Q: A histidine near the start of the target chain sits among several binder side chains. What is this target, and what is bound to it?

A: It is a MarR-type helix-turn-helix domain protein from Gammaproteobacteria, paired with a 93-residue minibinder. Every structure and effect here comes from computer prediction, with no binding measured.

Q: These are the starting sequences.

Target: MITHADISERIALRRLAQSIGEIREASSDLTLQAAHMFLLIAVQPGITSKEIIRETGFSQSSCSRNLAMLSKIHRLGKPGLDLVTAEEDPAERRRKALRLTSKGKELAARLADIHK

Binder: SVEGMTKNEKKIALILINYLLKLIKSVKGSEPGSSTHKIRVKALKDVARMMIKYGKVTEKEEKILKEVIKNPNEEAIDKLEKALKERRKELLQ

Modelled complex:
């Protein structure tokens, strides 16, 4: 016999599936690691790549590659997704504070709305 | 009719009704033809099928749900919204 607890679980998983669908619609090439990083930046504006590496265990090269994809300028001047931007730290130029662009904020708001 | 429904069945129906009403609002808040709208309509149809299967719906309610599943136009969705609100009121008495 199915219970209301079972139905509640299915609804929670359906909201997650819808969230993944909306992320994939923003970019079919977005890796799970890039989506993970996007969400960490969304919940903590100003987070650095060092802090992301500490939280996730991602390699420095993987983090750099995914940040390039999420930014306005990917590699070799080619366009990225324009979801994330970096601000230079005046004291340490290699350590940049990460924030959402307006396009990134729109996506984050849509994702948050799914879970309300 | 709520007669003969167990406490568990009433809770299932209420959970599904509340989620369906949120999905309807979500669909109405998206641009028709957009990819976002298509994703939200798919979610609405999926939960409408759950409502038919688990929600102990009447024959009239089942027809309204099936209309949205087949053709989720504005008229069908508005008719569903009205029916869900009426059902919720009955279940909360």
């Amino acid at each position: 016999m199915i219970t209301h607890a079972d139905i509640s679980e299915r609804i929670a998983l359906r909201r997650l599936a819808q969230s993944i669908g909306e992320i994939r619609e923003a970019s079919s090439d977005l890796t799970l690691q890039a989506a993970h990083m996007f969400l960490l930046i969304a919940v903590q504006p100003g987070i650095t790549s060092k802090e992301i590496i500490r939280e996730t265990g991602f390699s420095q090269s993987s983090c750099s590659r995914n940040l390039a994809m999420l930014s306005k300028i990917h590699r070799l001047g080619k366009p990225g997704l324009d979801l994330v931007t970096a601000e230079e730290d005046p004291a340490e130029r290699r350590r940049k504070a990460l924030r959402l662009t307006s396009k990134g904020k729109e996506l984050a708001a849509r994702l948050a709305d799914i879970h309300k | 009719s709520v007669e003969g429904m167990t406490k568990n069945e009433k809770k299932i129906a209420l959970i599904l009704i509340n989620y369906l009403l949120k999905l309807i609002k979500s669909v109405k808040g998206s641009e028709p033809g957009s990819s976002t709208h298509k994703i939200r309509v798919k979610a609405l149809k999926d939960v409408a099928r759950m409502m038919i299967k688990y929600g102990k719906v009447t024959e009239k309610e089942e027809k309204i749900l099936k209309e949205v599943i087949k053709n989720p136009n504005e008229e069908a969705i508005d008719k569903l919204e009205k029916a869900l609100k009426e059902r919720r009121k009955e279940l909360l008495q």

How do they meet?

A: The binder's first helix lies against that histidine, H4, and target I2, I7 and I11. Its second helix runs past target R10, R14, E22 and E25. Each design is compared with the parent sequence, the best so far.

Q: Binder K22, in the first helix, hydrogen-bonds to the backbone of target K116 and sits near the like-charged R15. Hypothetically, would K22H make binding worse or better?

A: Neither, by prediction, so the parent sequence stays. The histidine hydrogen-bonds to the backbone of target D113 and I114 and rests against D113 and K116, apparently an even trade.

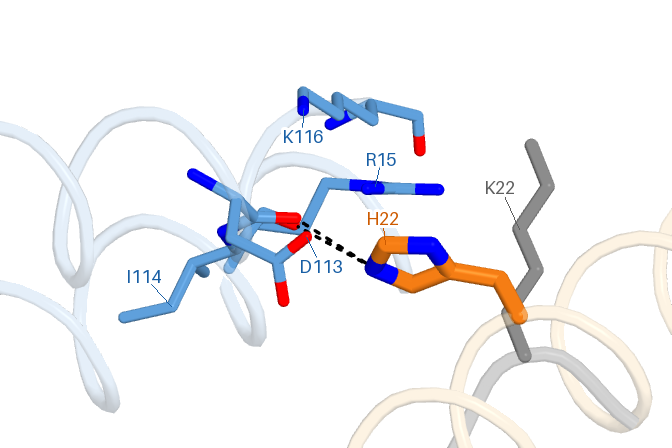
K22H beside target R15, D113, I114 and K116, with the old side chain gray, the new one orange and target residues blue. Here and below, any dashes link polar atoms that lie close in one sampled model; a bond that most other predictions lack is treated as absent in the text.

Q: Binder L16, in the same helix, lies against target I7. With L16H, would the binder hold on more firmly?

A: No, far less firmly in the prediction, which finds no reliable binding arrangement. A polar ring probably suits this hydrophobic spot poorly.

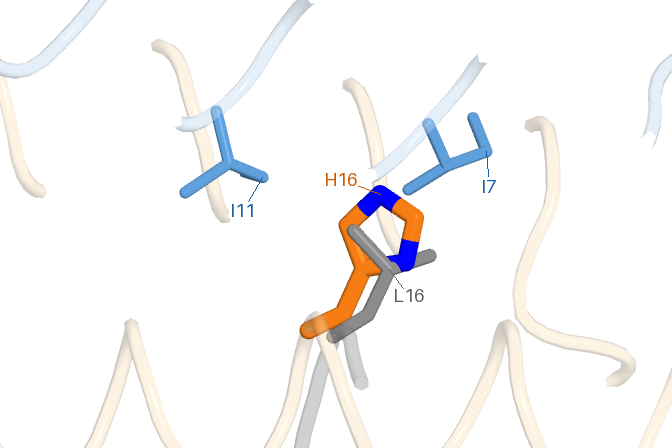
L16H with target I7 and I11.

Q: Binder N8 hydrogen-bonds to target H4 and the backbone of I2 and H4, while binder K11 leans on H4. Does N8S with K11M sacrifice binding strength?

A: Yes, predicted strength is sacrificed. Methionine still leans on H4, but serine only grazes it. The lost hydrogen bonds are a likely cause, though the two substitutions are not separated.

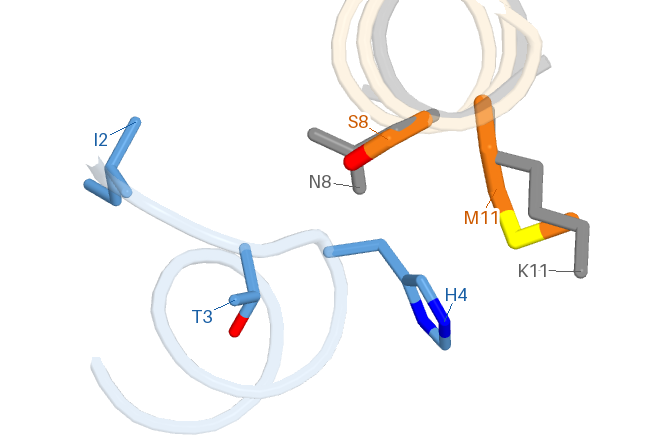
N8S and K11M with target I2, T3 and H4.

Q: Binder T36, in the second helix, only brushes target E22 and R110. Does T36A make a weaker binder?

A: Not weaker, just equivalent in the prediction, and it is not kept. Alanine brushes the same residues, suggesting that threonine contributes little.

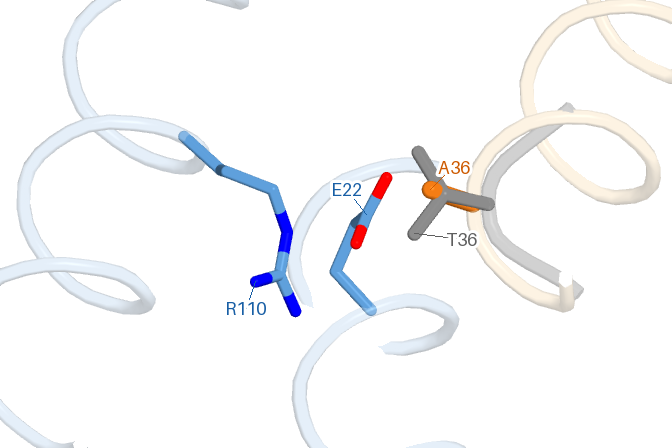
T36A with target E22 and R110.

Q: Binder Y19 rests on target I11 and R15, and binder I39 on E22 and E25. Does Y19L with I39V make the binder stickier?

A: No, it is predicted to be less sticky. Leucine keeps only I11. Valine meets target E22, R110 and I114, with a backbone hydrogen bond to Q18, while binder S35 loses its hydrogen bond to E25. The binder seems to shift, and either substitution could be responsible.

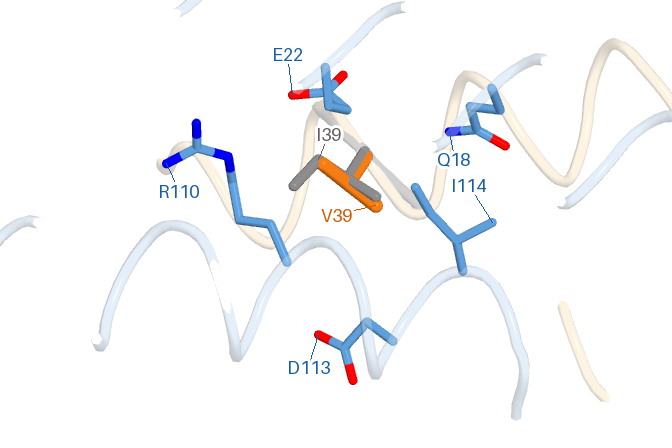
I39V with target Q18, E22, R110, D113 and I114, the old binder laid onto the new pose.

Q: Binder Y54, in the second helix, covers target I2 and I7 and hydrogen-bonds to R10. Would Y54M make binding worse or better?

A: Far worse, by prediction, with no dependable complex. Methionine is hydrophobic, but it lacks the flat ring and hydroxyl that probably let tyrosine serve both the isoleucines and the arginine.

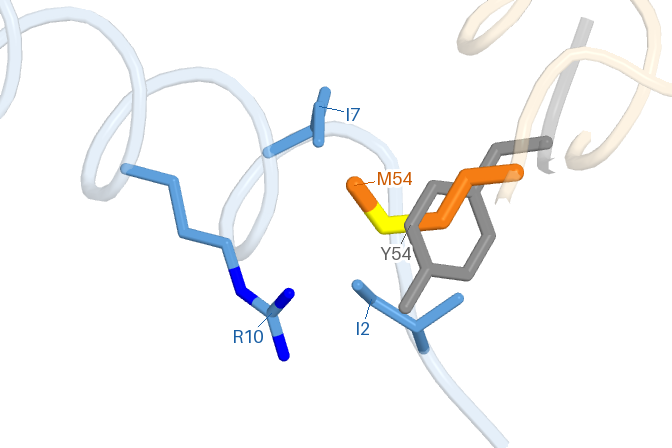
Y54M with target I2, I7 and R10.

Q: Binder S35 hydrogen-bonds to target E25, and Y19 lies on target I11 and R15. With Y19W and S35R, would the hold be firmer?

A: No, the predicted hold is far less firm, and the binder finds no convincing placement. Both side chains grow, so crowding is plausible, but neither can be singled out.

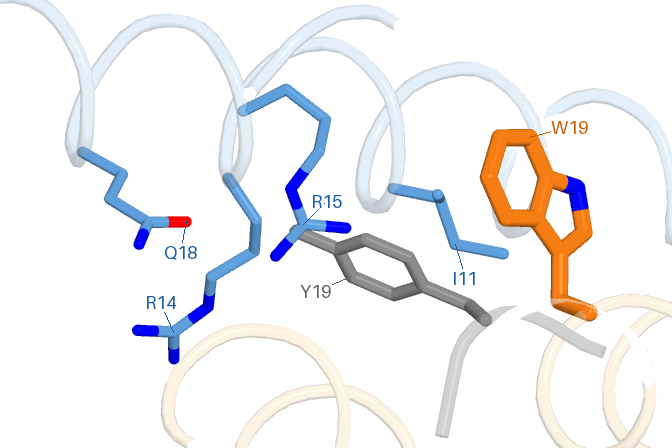
Y19W with target I11, R14, R15 and Q18.

Q: Binder A43, in the second helix, scarcely reaches target Q18. Does A43Q sacrifice strength?

A: Yes, predicted strength falls. Glutamine hydrogen-bonds to the backbone of target I114, but binder S35 and I39 lose touch with E25. The longer side chain seems to buy its new bond by displacing the helix.

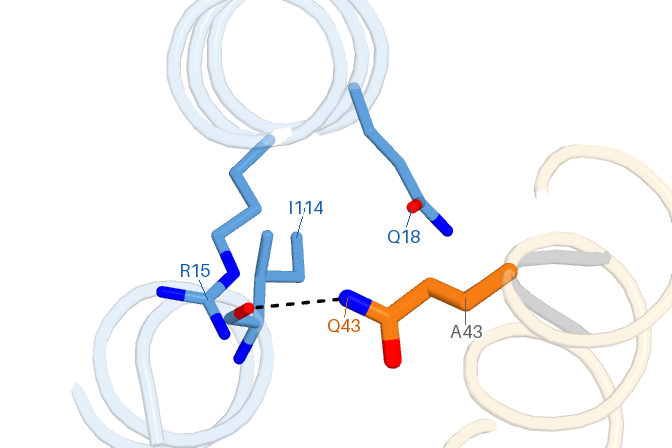
A43Q with target R15, Q18 and I114, the old binder laid onto the new pose.

Q: Binder D46 forms a salt bridge with target R14, and L16 touches target I7. Does L16Q with D46E make a weaker binder?

A: Yes, a far weaker one in the prediction, with no trustworthy arrangement. As with L16H, a polar group replaces leucine, which may be enough to explain it. The longer acid's share is unknown.

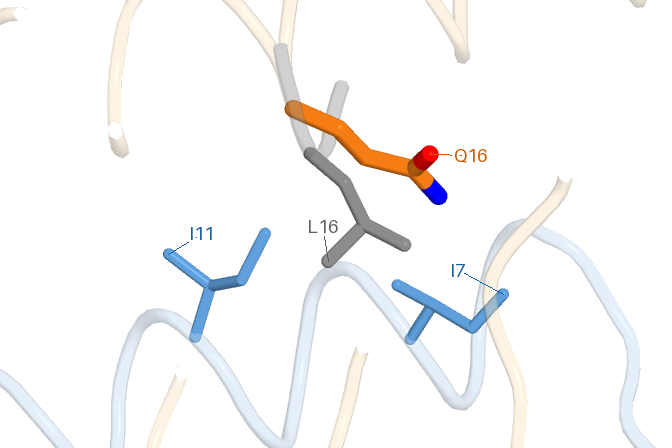
L16Q with target I7 and I11.

Q: Binder I15 rests on target H4. Binder R40 forms a salt bridge with target E22, near the like-charged R110. Does I15Y with R40N make the binder stickier?

A: No, far less sticky, by prediction. Tyrosine spreads over target H4, S8 and I11, but asparagine only skims Q18, and binder N8 loses a hydrogen bond to H4. Either the added bulk or the missing salt bridge could be the cause.

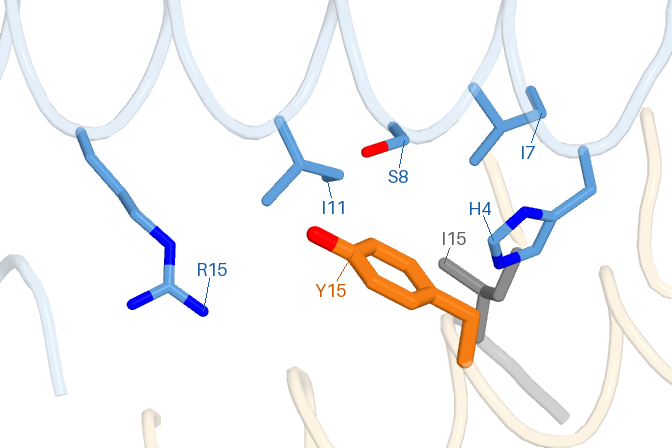
I15Y with target H4, I7, S8, I11 and R15.

Q: Would R40Y alone, replacing that partner of target E22, make binding worse or better?

A: Neither, in the prediction, and it is not kept. Tyrosine lies against target Q18 and I114 and hydrogen-bonds to D113, while binder K22 gains a salt bridge to D113. These contacts may offset the lost pairing with E22.

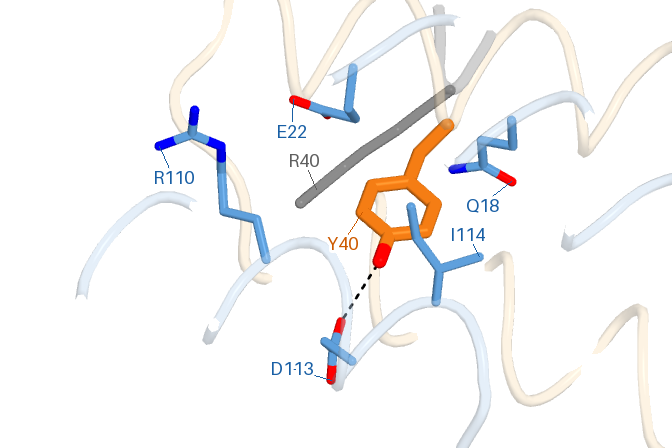
R40Y with target Q18, E22, R110, D113 and I114.

Q: Binder D46 both touches target R14 and pairs with its charge. With D46Q, would the binder hold more firmly?

A: No, less firmly, by prediction. Glutamine still hydrogen-bonds to R14, but a neutral amide cannot form a salt bridge, so the charge probably matters.

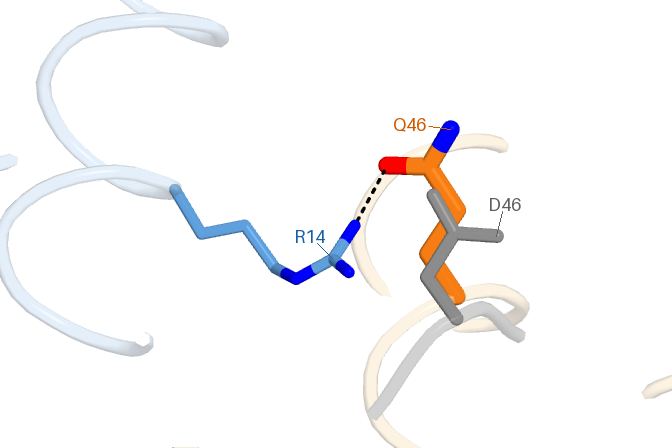
D46Q with target R14.

Q: Binder T36 sits at the edge of contact with target E22 and R110. Does T36L sacrifice strength?

A: No, predicted strength improves, and this design becomes the parent sequence. Leucine settles against both residues, probably on the carbon stretches of their side chains, which threonine and alanine hardly reach. Binder K22 also gains contact with target I114 and the backbone of D113.

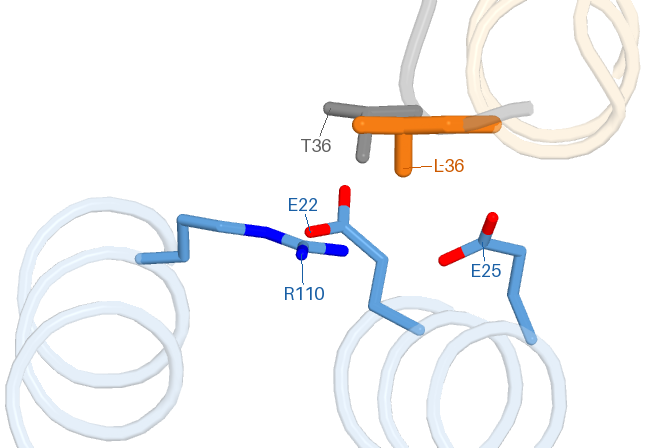
T36L with target E22, E25 and R110.

Q: Binder K22 now has a salt bridge and a backbone hydrogen bond with target D113 and touches I114, while binder S35 just grazes E25. Does K22H with S35G make a weaker binder?

A: Not weaker; predicted to be stronger, in fact, and both substitutions join the parent sequence. Histidine hydrogen-bonds to the backbone of target D113 and I114, and glycine stays at the fringe of E25. K22H alone made no clear difference earlier, so the gain could come from glycine, the pair or the setting with L36. The contacts do not settle it.

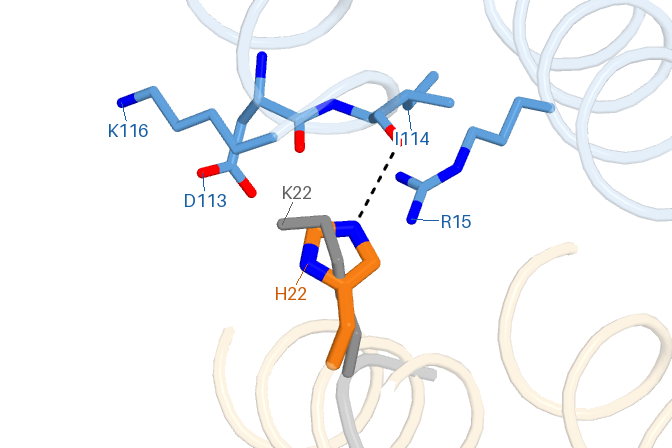
K22H with target R15, D113, I114 and K116.

Q: Binder R40 still pairs with target E22. Does R40Y make this parent sequence stickier?

A: No, far less sticky in the prediction. Tyrosine now lies on target Q18 and E22 and hydrogen-bonds to E22, while binder H22 loses its bond to D113 and I39 leaves E25. The earlier compensation at D113 is absent, which may be why the same substitution now costs so much.

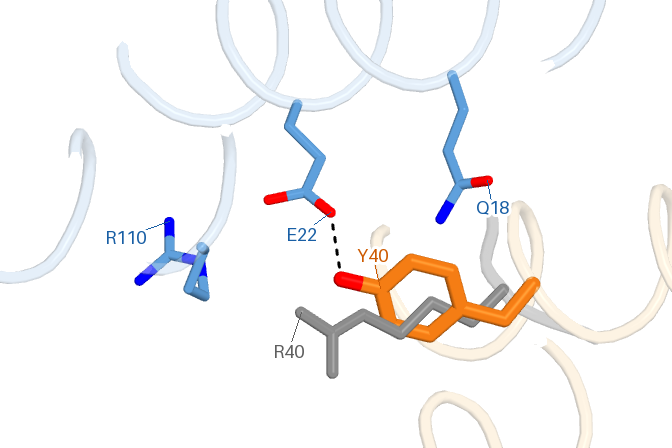
R40Y with target Q18, E22 and R110.

Q: Binder Y54 still spans target I2, I7 and R10. Would Y54R make binding worse or better?

A: Worse, by prediction. Arginine keeps contact with both isoleucines but puts a positive charge beside R10 in place of a hydrogen bond. Together with Y54M, this suggests that hydrophobic contact alone is not enough here.

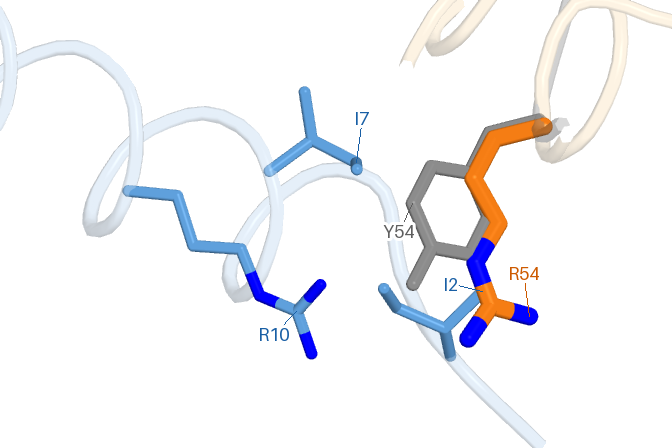
Y54R with target I2, I7 and R10.

Q: Binder Y19 now touches target I11, R14 and R15, and binder M50 touches R10. With Y19F and M50R, would the hold be firmer?

A: No, the predicted hold is far less firm. Phenylalanine keeps R14 and R15 but leaves I11, the new arginine finds no lasting partner, and binder N8 loses its bonds to the target backbone. Repulsion from target R10 and R14 is plausible, though M50R is not seen alone.

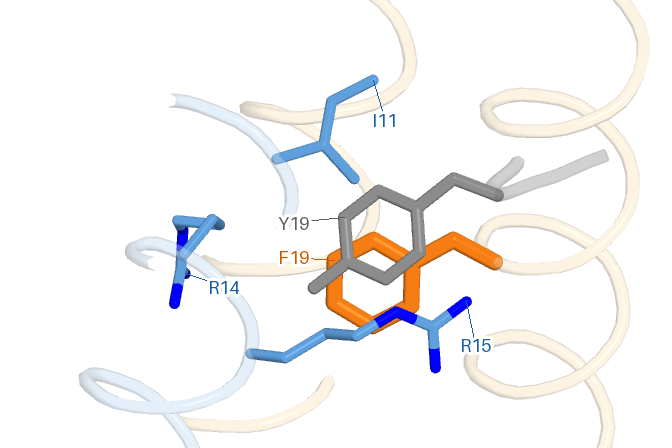
Y19F with target I11, R14 and R15.

Q: Binder K11 leans on target H4, and R40 bridges to target E22. Does K11Q with R40K sacrifice strength?

A: Yes, a great deal of predicted strength. Yet glutamine still touches H4 and lysine keeps the salt bridge. Binder H22 slips off target I114, but the contacts do not explain so large a drop.

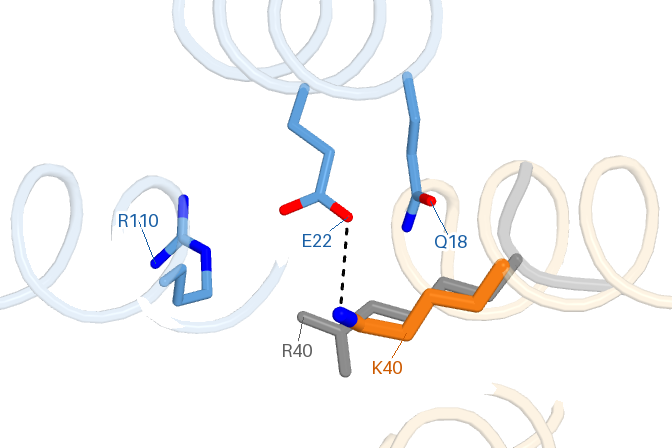
R40K with target Q18, E22 and R110.

Q: Binder Y19 lies across target I11, R14 and R15. Does Y19A make a weaker binder?

A: Not weaker; the prediction is stronger, and the substitution is kept. Alanine touches only I11, but binder L16 and V47 now reach I11 too, and binder I15 reaches target I7. Removing the ring probably lets the hydrophobic surfaces close together. The larger replacements at this position all came with second substitutions, so they say little about size alone.

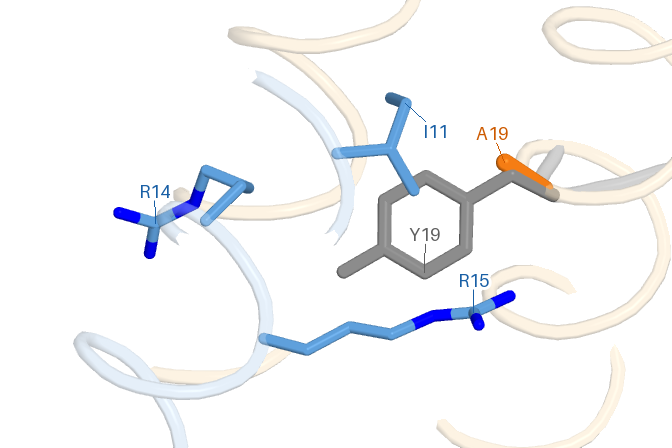
Y19A with target I11, R14 and R15.

Q: Which design is best overall?

A: That one, carrying Y19A, K22H, S35G and T36L. It is predicted to bind far better than the starting design, with a confidently modelled interface.

Final binder: SVEGMTKNEKKIALILINALLHLIKSVKGSEPGSGLHKIRVKALKDVARMMIKYGKVTEKEEKILKEVIKNPNEEAIDKLEKALKERRKELLQ

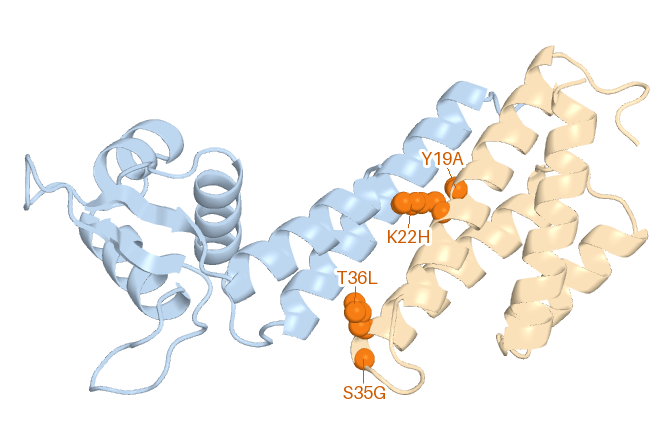
The whole final complex, with the target pale blue, the binder pale orange and the side chains that differ from the start as orange spheres.

Q: What does this target want from a binder?

A: The predictions favor close hydrophobic cover of target I2, I7 and I11, supplied by binder I12, I15, L16 and V47, with a small alanine at position 19. Around that patch, they favor Y54 reaching both the isoleucines and target R10, an acid at binder position 46 facing target R14, and probably N8 bonding to the start of the target chain.

At the other end, they favor binder L36 against target E22 and R110, with R40 pairing with E22. Binder H22, which bonds to the backbone of target D113 and I114, is favored together with G35.

They disfavor polar side chains at binder position 16, glutamine at 43 or 46, and methionine or arginine at 54. Positive charge near target R10 looks risky, as does assuming that a substitution tolerated in one parent sequence will be tolerated in the next.